Fitting a helical minibinder to the strands of an ATP synthase subunit

A protein surface that mixes exposed hydrophobic side chains with charged ones poses an awkward chemical problem. A binder has to displace water from the oily groups without leaving the charges buried and unpaired. The site considered here is such a surface, built mostly from beta strands, on an ATP synthase F1 complex delta/epsilon subunit N-terminal domain-containing protein from the Patescibacteria group.

The target sequence is: MSTDKISIEIKNSEAILFSGEAKSLSSINEQGPFDILPFHANFFSIIREKITIVGHDDKKTEISIKDNGIMRAMENKVSIFLGIETIELK

The starting design, a helical minibinder of 85 residues, is: SRREELERIKSLLEEVAEEEEGLRALAELVVEVVEEMLKVRDEAFFQNILRHLRIIASVLKKRGKGNPKVQRILSEVEAIARELQ

Folding the sequences together gives this model.
């Protein structure tokens, strides 16, 4: 069912690193680990460390984040831009 | 007005995306953020997005060093932040 999925695009300044549909996406922000599921609330965050994507076959894809990324989650779509500079938390 | 300031920021970002290959992907993502800010009615959510936009603007400053349009974007973002205080 199309309503049981999120659409994910992850890119940096050079290439698309991931594009596909999934059951969920997880990452880490200043408040700790979080999950994005279908019908999530609108969510905008700077993320770090890693992204974990759970496909419809329950297989996990893990993407490491060297610096920081920007994530925008809205309308069952998750857009992530990676490779923003390391941000010092103050 | 806030709307006029956000529309100016969007226009400048679109120009940066067209003119600077190295900033294109980041500028296009920030355009989407600004478009969301134009639609948001919840003031708390708007302020949360603005906080992140100010951080992203500092990244644009580092990557777009010397670009007057990037400097203008930074100035406009800070103008909005002052209006909310």
């Amino acid at each position: 069912m199309s309503t049981d999925k999120i659409s994910i695009e992850i890119k940096n300044s050079e290439a698309i690193l991931f594009s596909g549909e999934a059951k969920s996406l997880s990452s880490i922000n200043e408040q700790g680990p979080f999950d994005i599921l279908p019908f999530h609330a609108n969510f905008f965050s700077i993320i770090r460390e890693k992204i974990t994507i759970v496909g419809h076959d329950d297989k996990k894809t893990e993407i490491s984040i060297k610096d920081n990324g920007i994530m925008r989650a809205m309308e069952n779509k998750v857009s992530i831009f990676l490779g923003i500079e390391t941000i010092e938390l103050k | 007005s806030r709307r006029e300031e956000l529309e100016r920021i969007k226009s400048l970002l679109e120009e940066v995306a067209e003119e600077e290959e190295g900033l294109r992907a980041l500028a296009e993502l920030v355009v989407e953020v600004v478009e969301e800010m134009l639609k948001v009615r919840d003031e708390a959510f708007f302020q949360n997005i603005l906080r992140h936009l100010r951080i992203i603007a500092s990244v644009l400053k580092k990557r777009g060093k010397g670009n007057p349009k990037v400097q203008r974007i930074l100035s406009e973002v800070e103008a909005i932040a002052r209006e909310l205080q």

All structures here are computed, as is every verdict on whether a substitution strengthens, weakens or maintains binding; nothing is measured. Each design is made from the best one so far, the current lead, and is compared with it.

The first design carries I56K, in helix 3, and is predicted to bind worse. In the starting design, I56 rests against the target's F44 and I70, but with lysine there the binder cannot be placed on the target with confidence. A likely reason is the cost of pushing a charge into a hydrophobic patch.

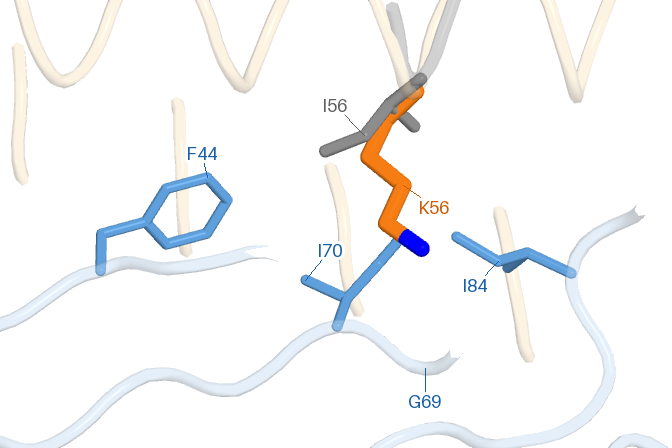
I56K, laid onto the earlier design's pose, with the old side chain in gray, the new one in orange and the target's F44, G69, I70 and I84 in blue. Only one of the repeated predictions is pictured each time, with dashes for its possible hydrogen bonds; the text goes by what most predictions agree on, which may be fewer bonds.

Combining F45R and I55S, both in helix 3, is expected to reduce affinity. The binder's F45 normally lies against the target's N42, and I55 against the target's I46 and I87. The variant has no reliable bound arrangement. Both substitutions trade a hydrophobic side chain for a polar one, so either or both could be responsible.

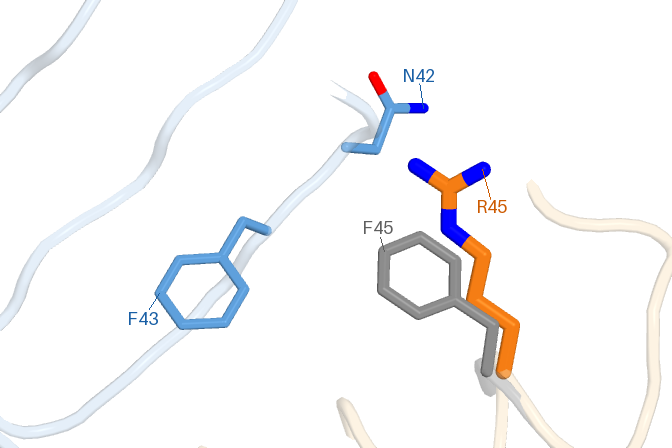
F45R, superimposed on the earlier design's pose, beside the target's N42 and F43.

R51Y, on the same helix, is predicted to be neutral. Arginine and tyrosine alike only graze the target's E30, which suggests that the positive charge contributes little here. The binder's I55 picks up a contact with the target's L89, but the starting design remains the current lead.

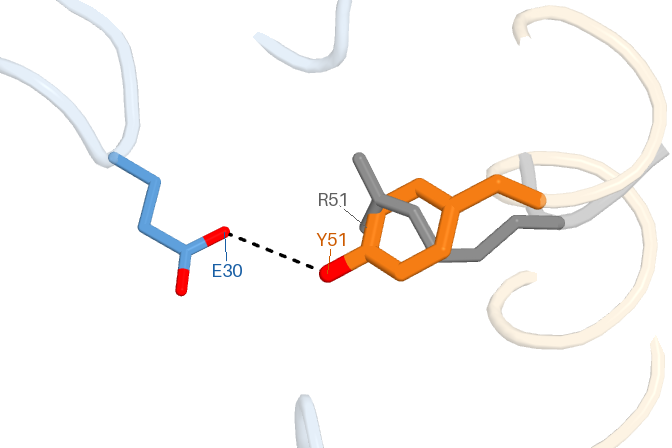
R51Y and the target's E30.

With E36I in helix 2 and I56R in helix 3, the modelled interface deteriorates. In the current lead, E36 forms a salt bridge with the target's R72 and leans on M74, while I56 meets the target's F44 and I70. Where the variant would sit is uncertain. It removes a charge that has a partner and adds one among hydrophobic groups, and although the latter echoes I56K, the two effects cannot be separated.

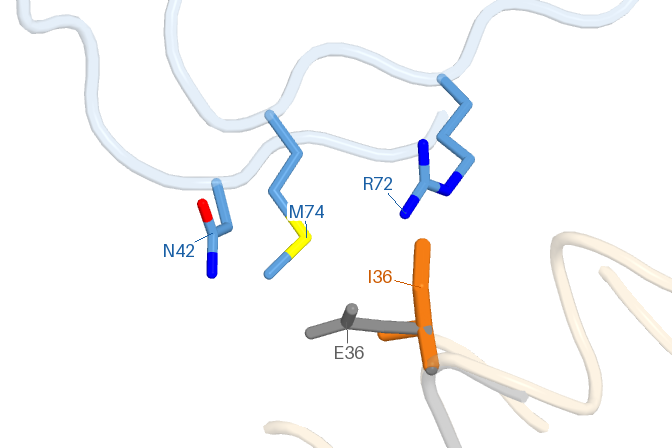
E36I, laid onto the earlier design's pose, with the target's N42, R72 and M74.

The helix 3 pair F45M and H52L is expected to leave affinity about the same. Methionine keeps the contact with the target's N42. Leucine covers the target's F44 and I46 as histidine does, though it no longer reaches S45. Elsewhere, E36 gains contact with the target's F44, and I55 with the target's L89. These uncharged replacements seem to preserve enough packing to be tolerated together, but they are not carried forward.

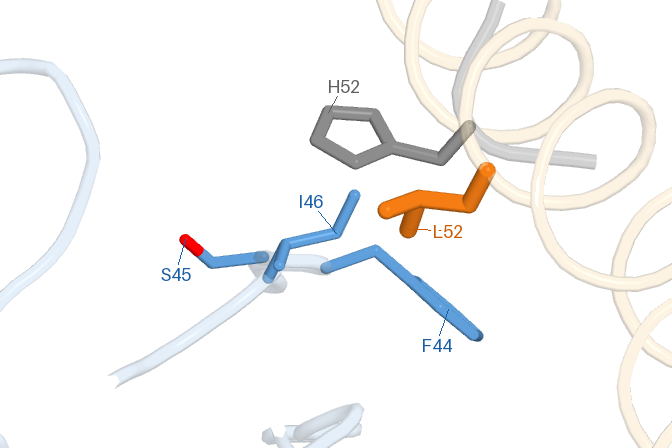
H52L with the target's F44, S45 and I46.

Q47R in helix 3 and K69A in helix 4 are together predicted to be neutral. Neither position makes lasting contact with the target before or after the change, which probably explains the indifference. New packing appears between the binder's L26 and the target's I84, and between the binder's F45 and the target's M74, but the current lead stands.

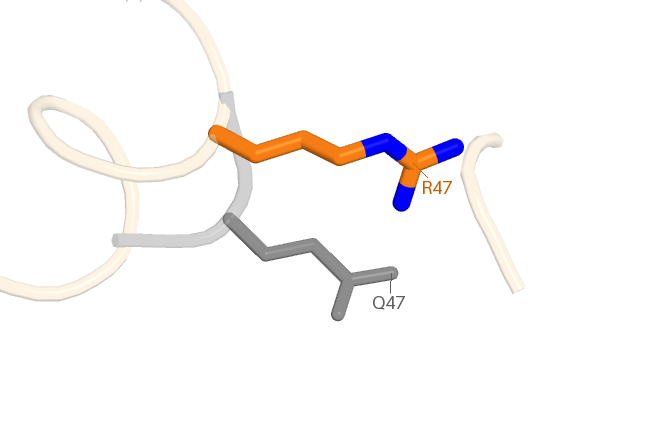
Q47R, with no target residue close enough to be drawn.

A design with A25L in helix 2 and R63E in helix 3 is predicted to bind worse. The small A25 sits against the target's F81, while R63 donates a hydrogen bond to the backbone of the target's G83 and pairs with E85. The variant yields no trustworthy placement. Leucine may crowd its neighbors, and glutamate would face a like charge while being unable to donate that hydrogen bond; either could account for the result.

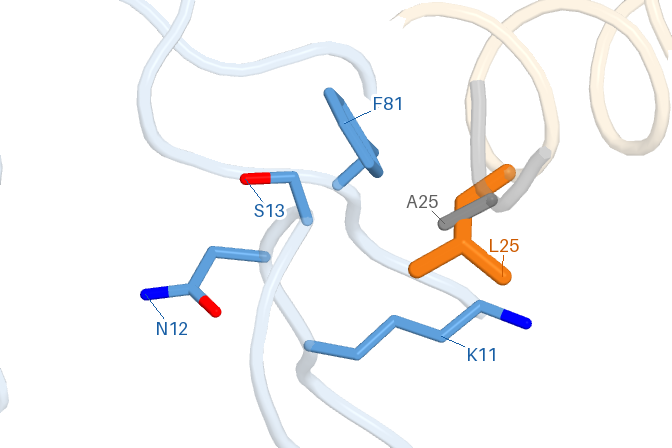
A25L near the target's K11, N12, S13 and F81.

E36D in helix 2, made together with G66K in a loop, is expected to enhance affinity greatly. Aspartate is one methylene shorter than glutamate, yet it keeps the salt bridge to the target's R72 and the contact with M74, and it also meets F44. Further along helix 2, A25 now touches the target's K11, E28 forms a salt bridge with that lysine, and L29 reaches the target's S79.

Position 66 has no persistent target contact as either glycine or lysine. It is tempting to infer that the shorter acid lets helix 2 settle closer, but a contribution from the loop cannot be excluded. Both substitutions pass into the current lead.

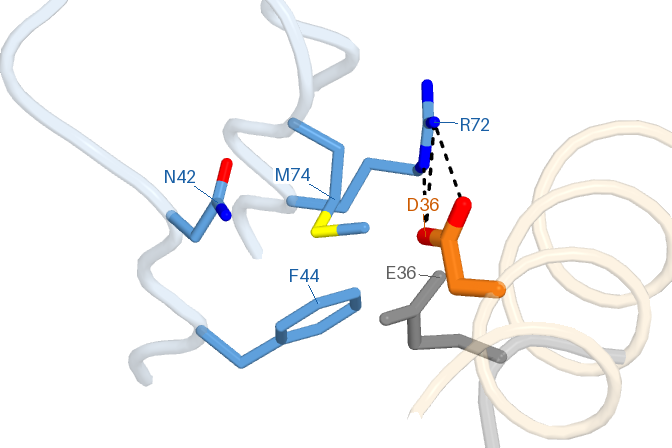
E36D among the target's N42, F44, R72 and M74.

On this background, N48R in helix 3 is predicted to be deleterious. Asparagine only brushes the target's F44, and arginine finds no consistent partner. So small a change in contacts does not explain the decline.

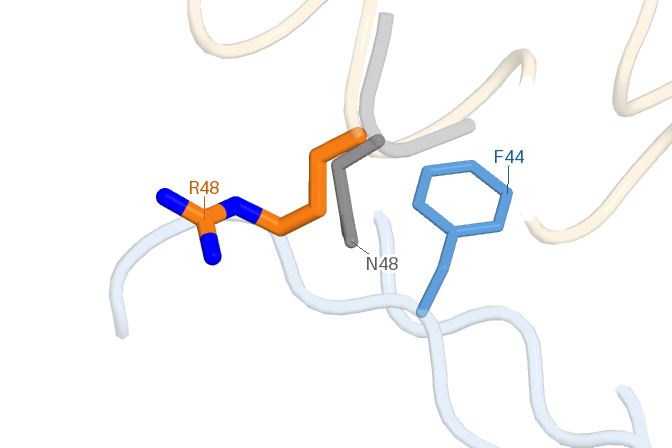
N48R and the target's F44.

The modelled interface deteriorates when I49D and K62N are made together in helix 3. I49 lies against the target's F44, a contact that aspartate gives up. K62 forms a salt bridge with the target's E85, whereas asparagine merely skims E85 and I87. The binder's I56 gains contact with F44, but D36 loses its own, F45 leaves the target's N42, and E32 loses a hydrogen bond to the target's S79. The lost packing and the lost charge pair are both plausible causes.

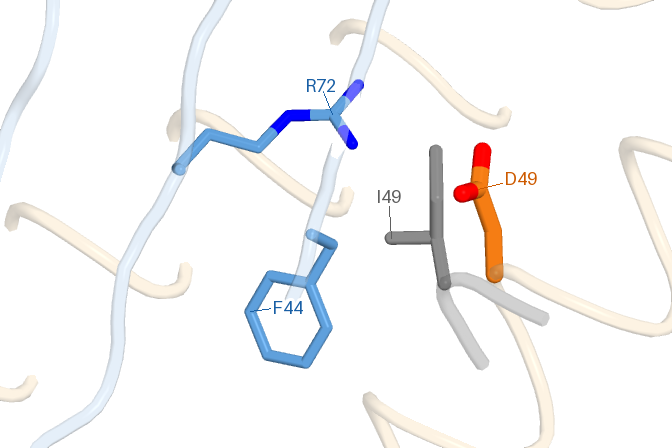
I49D with the target's F44 and R72.

D36Q, in helix 2, is expected to reduce affinity. Glutamine still touches the target's R72 and M74, but a neutral amide cannot form the salt bridge, and the F44 contact disappears too. The binder shifts, separating A25 and E28 from the target's K11, and L26 from the target's F81. This supports the idea that a short acid at position 36 helps to seat the whole helix.

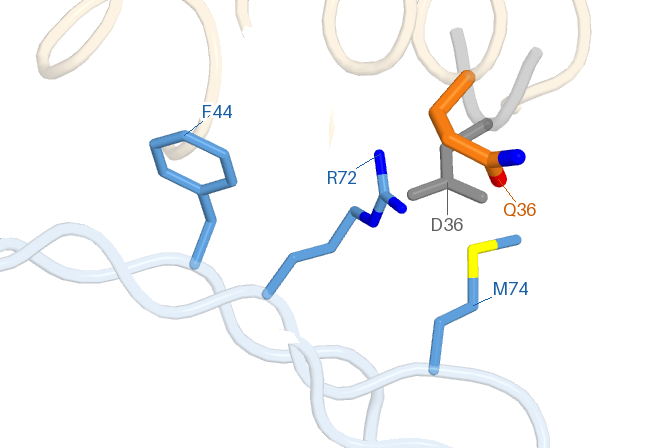
D36Q beside the target's F44, R72 and M74.

Enlarging a helix 3 ring with F45W gives a design predicted to bind worse. In the current lead, phenylalanine nestles against the target's N42, F44 and M74, while tryptophan retains only N42. The bulkier indole apparently fits this spot poorly, so its extra hydrophobic surface goes unused.

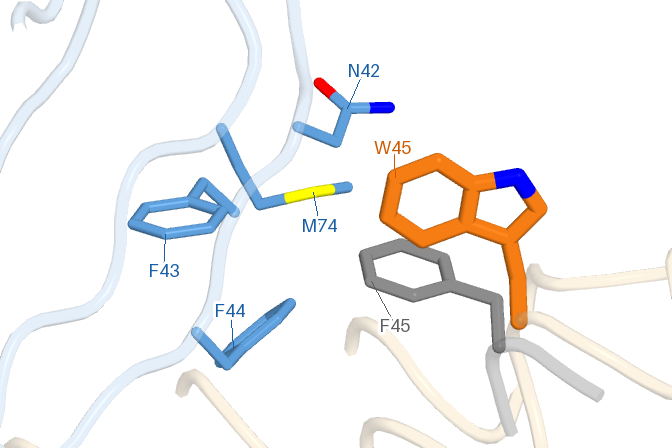
F45W with the target's N42, F43, F44 and M74.

Introducing a ring into helix 2 with L29F gives a design predicted to bind better. Leucine contacts the target's I70, S79 and F81, and phenylalanine keeps these while extending to K11, R72 and I80. A broad, flat ring probably suits this surface because it can span neighboring strands, including the hydrocarbon portions of lysine and arginine.

The surroundings adjust as well. A25 moves from the target's K11 to S13, and N48 gains a hydrogen bond to the backbone of the target's F44. The salt bridge from E28 to K11 and the hydrogen bond from E32 to S79 are lost, apparently an affordable price. L29F joins the current lead.

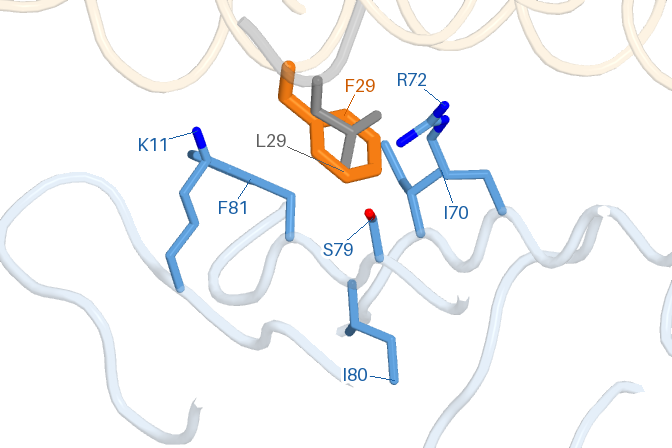
L29F and the target's K11, I70, R72, S79, I80 and F81.

K62R, in helix 3, is predicted to be neutral. In the current lead the lysine is only just in reach of the target's E85, and arginine turns this into a salt bridge. Another forms between the binder's K39 and the target's E75. Charge pairs often return little more than they cost in lost hydration, which may be the case here. The substitution is not kept.

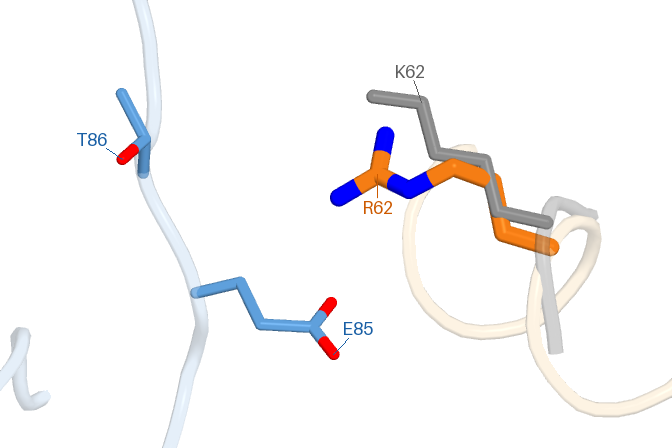
K62R near the target's E85 and T86.

N48R, now tried with F29 in place, leaves the expected affinity roughly unchanged. Asparagine's hydrogen bond to the backbone of the target's F44 gives way to a glancing contact, so that bond seems dispensable here. Arginine is again left behind, but its earlier predicted penalty does not recur: the effect of a substitution can depend on the design that receives it.

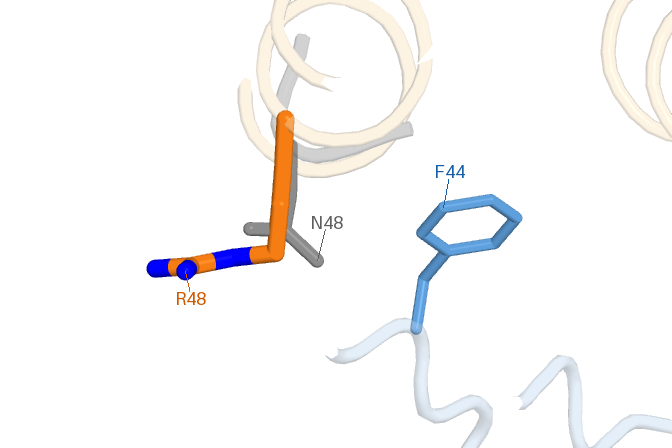
N48R beside the target's F44.

With N48W and S58L, both in helix 3, the modelled interface improves. Tryptophan preserves the hydrogen bond to the backbone of the target's F44 and adds packing against that residue. Serine at position 58 has no regular partner, whereas leucine reaches the target's I87, and the binder's R54 now lies against the target's L89. Added nonpolar contact is a reasonable explanation, though neither substitution is tested alone. Both enter the current lead.

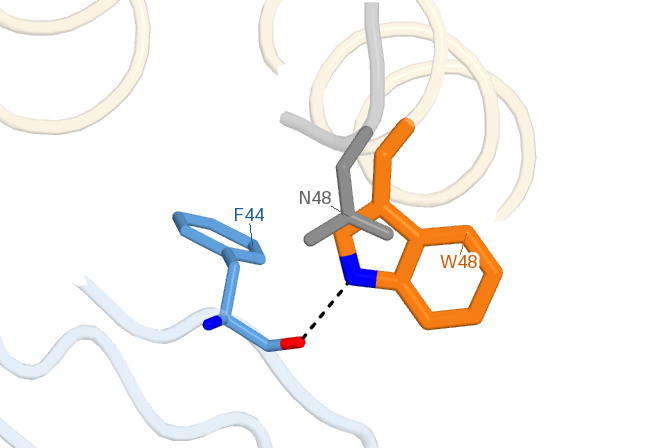
N48W with the target's F44.

Repeating K62R on this new background is expected to make no appreciable difference to affinity. The lysine makes marginal contact with the target's I87, and arginine lies more fully against it. As before, a closer contact at this position brings no predicted advantage, and lysine stays.

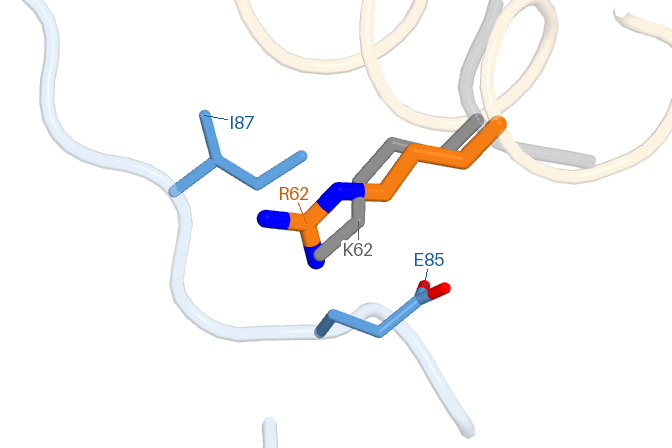
K62R with the target's E85 and I87.

V30A, in helix 2, is predicted to be beneficial. Neither valine nor alanine makes sustained contact with the target, so the effect appears to be indirect. E32 regains its hydrogen bond to the target's S79, H52 reaches the target's I70, and I55 gains packing against the target's I87. A smaller side chain may let the binder's helices adjust against each other, although the contacts do not establish this. The substitution becomes part of the current lead.

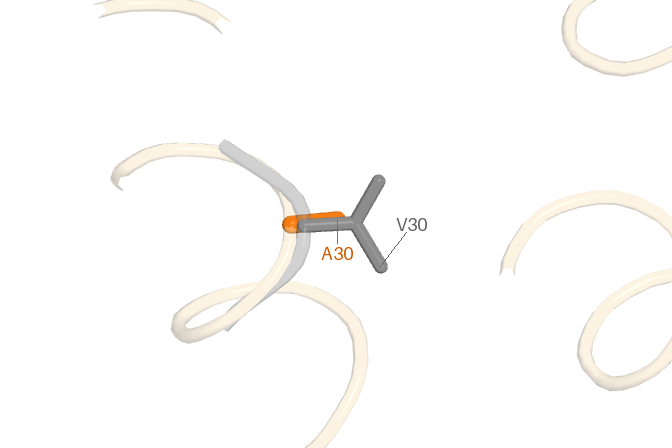
V30A, with no target residue near enough to be shown.

Placing two tyrosines in helix 2, through L26Y and F29Y, is expected to reduce affinity. Y26 keeps leucine's contacts with the target's F81 and I84 and adds S13. Y29 keeps those of phenylalanine, adds the target's K11, and hydrogen bonds to the backbone at I70 and S79. Nearby, A25 gives up its packing and backbone hydrogen bond with K11 for contact with F81. E32 trades its hydrogen bond to S79 for a salt bridge with K11, and K39 pairs with the target's E75.

With so much gained, the contacts alone do not explain the result. The hydroxyl groups may cost more to strip of water than they recover, or the displaced hydrogen bonds may matter more than their replacements. Neither tyrosine is retained.

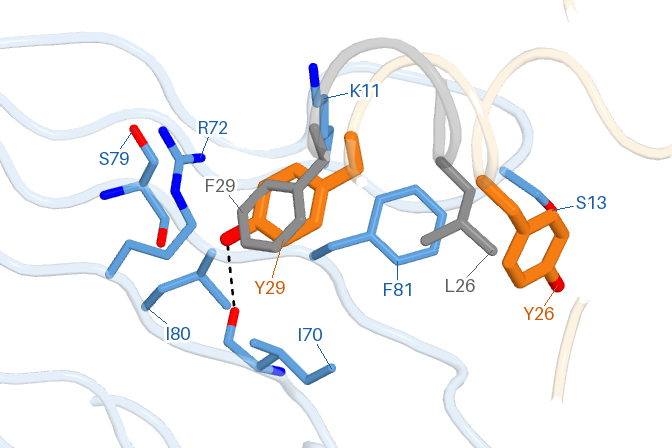
F29Y and L26Y with the target's K11, S13, I70, R72, S79, I80 and F81.

The best design overall carries L29F, V30A, E36D, N48W, S58L and G66K. It is predicted to bind far better than the starting design, and its interface is modelled with confidence.

Its sequence is: SRREELERIKSLLEEVAEEEEGLRALAEFAVEVVEDMLKVRDEAFFQWILRHLRIIALVLKKRGKKNPKVQRILSEVEAIARELQ

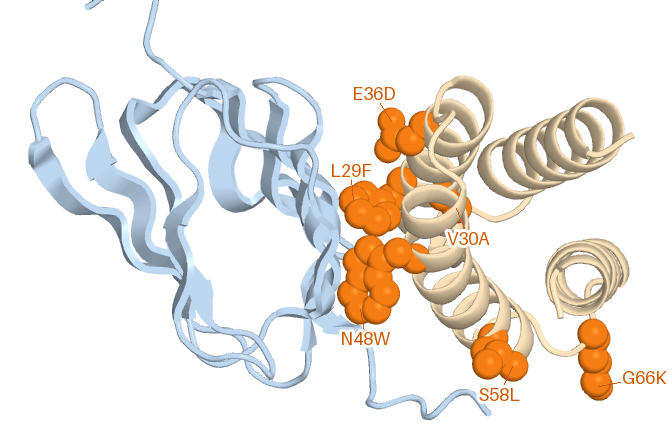
The whole final complex, with the target in pale blue, the binder in pale orange and the side chains that differ from the start as orange spheres.

For this target, the predictions favor a largely hydrophobic face on helices 2 and 3, with a few well-placed charges. On helix 2, phenylalanine is preferred to leucine at position 29, where it spreads across the target's I70, R72, S79, I80 and F81. It is flanked by a small A25 next to the target's K11 and S13, by L26 on the target's F81 and I84, and by V33 on the target's F44. Position 36 fares best with a short acid, although aspartate's advantage over glutamate is seen only alongside G66K. In the final model, both D36 and E32 pair with the target's R72. Away from the interface, alanine is favored over valine at position 30.

On helix 3, the favored design surrounds the target's F44 and I70 with F45, I49, H52 and I56, and covers the target's I46, I84, I87 and L89 with the aliphatic I55, L58 and V59. Tryptophan at 48 and leucine at 58 are favored as a pair, while methionine at 45 with leucine at 52 is tolerated. The basic K62 and R63 complement the target's E85, and R63 also bonds to the target's backbone at G83.

The predictions argue against a positive charge at position 56, glutamine at 36 and tryptophan at 45, and they offer no reason to put arginine at 48 or 62. On the less direct evidence of paired substitutions, they also discourage charged or small polar residues at 45, 49 and 55, loss of the positive charges at 62 and 63, leucine at 25, and tyrosines at 26 and 29. Extra salt bridges and hydrogen bonds do not reliably improve predicted binding here, and the better designs are those that appear to fit the hydrophobic surface closely while keeping partners for the target's R72 and E85.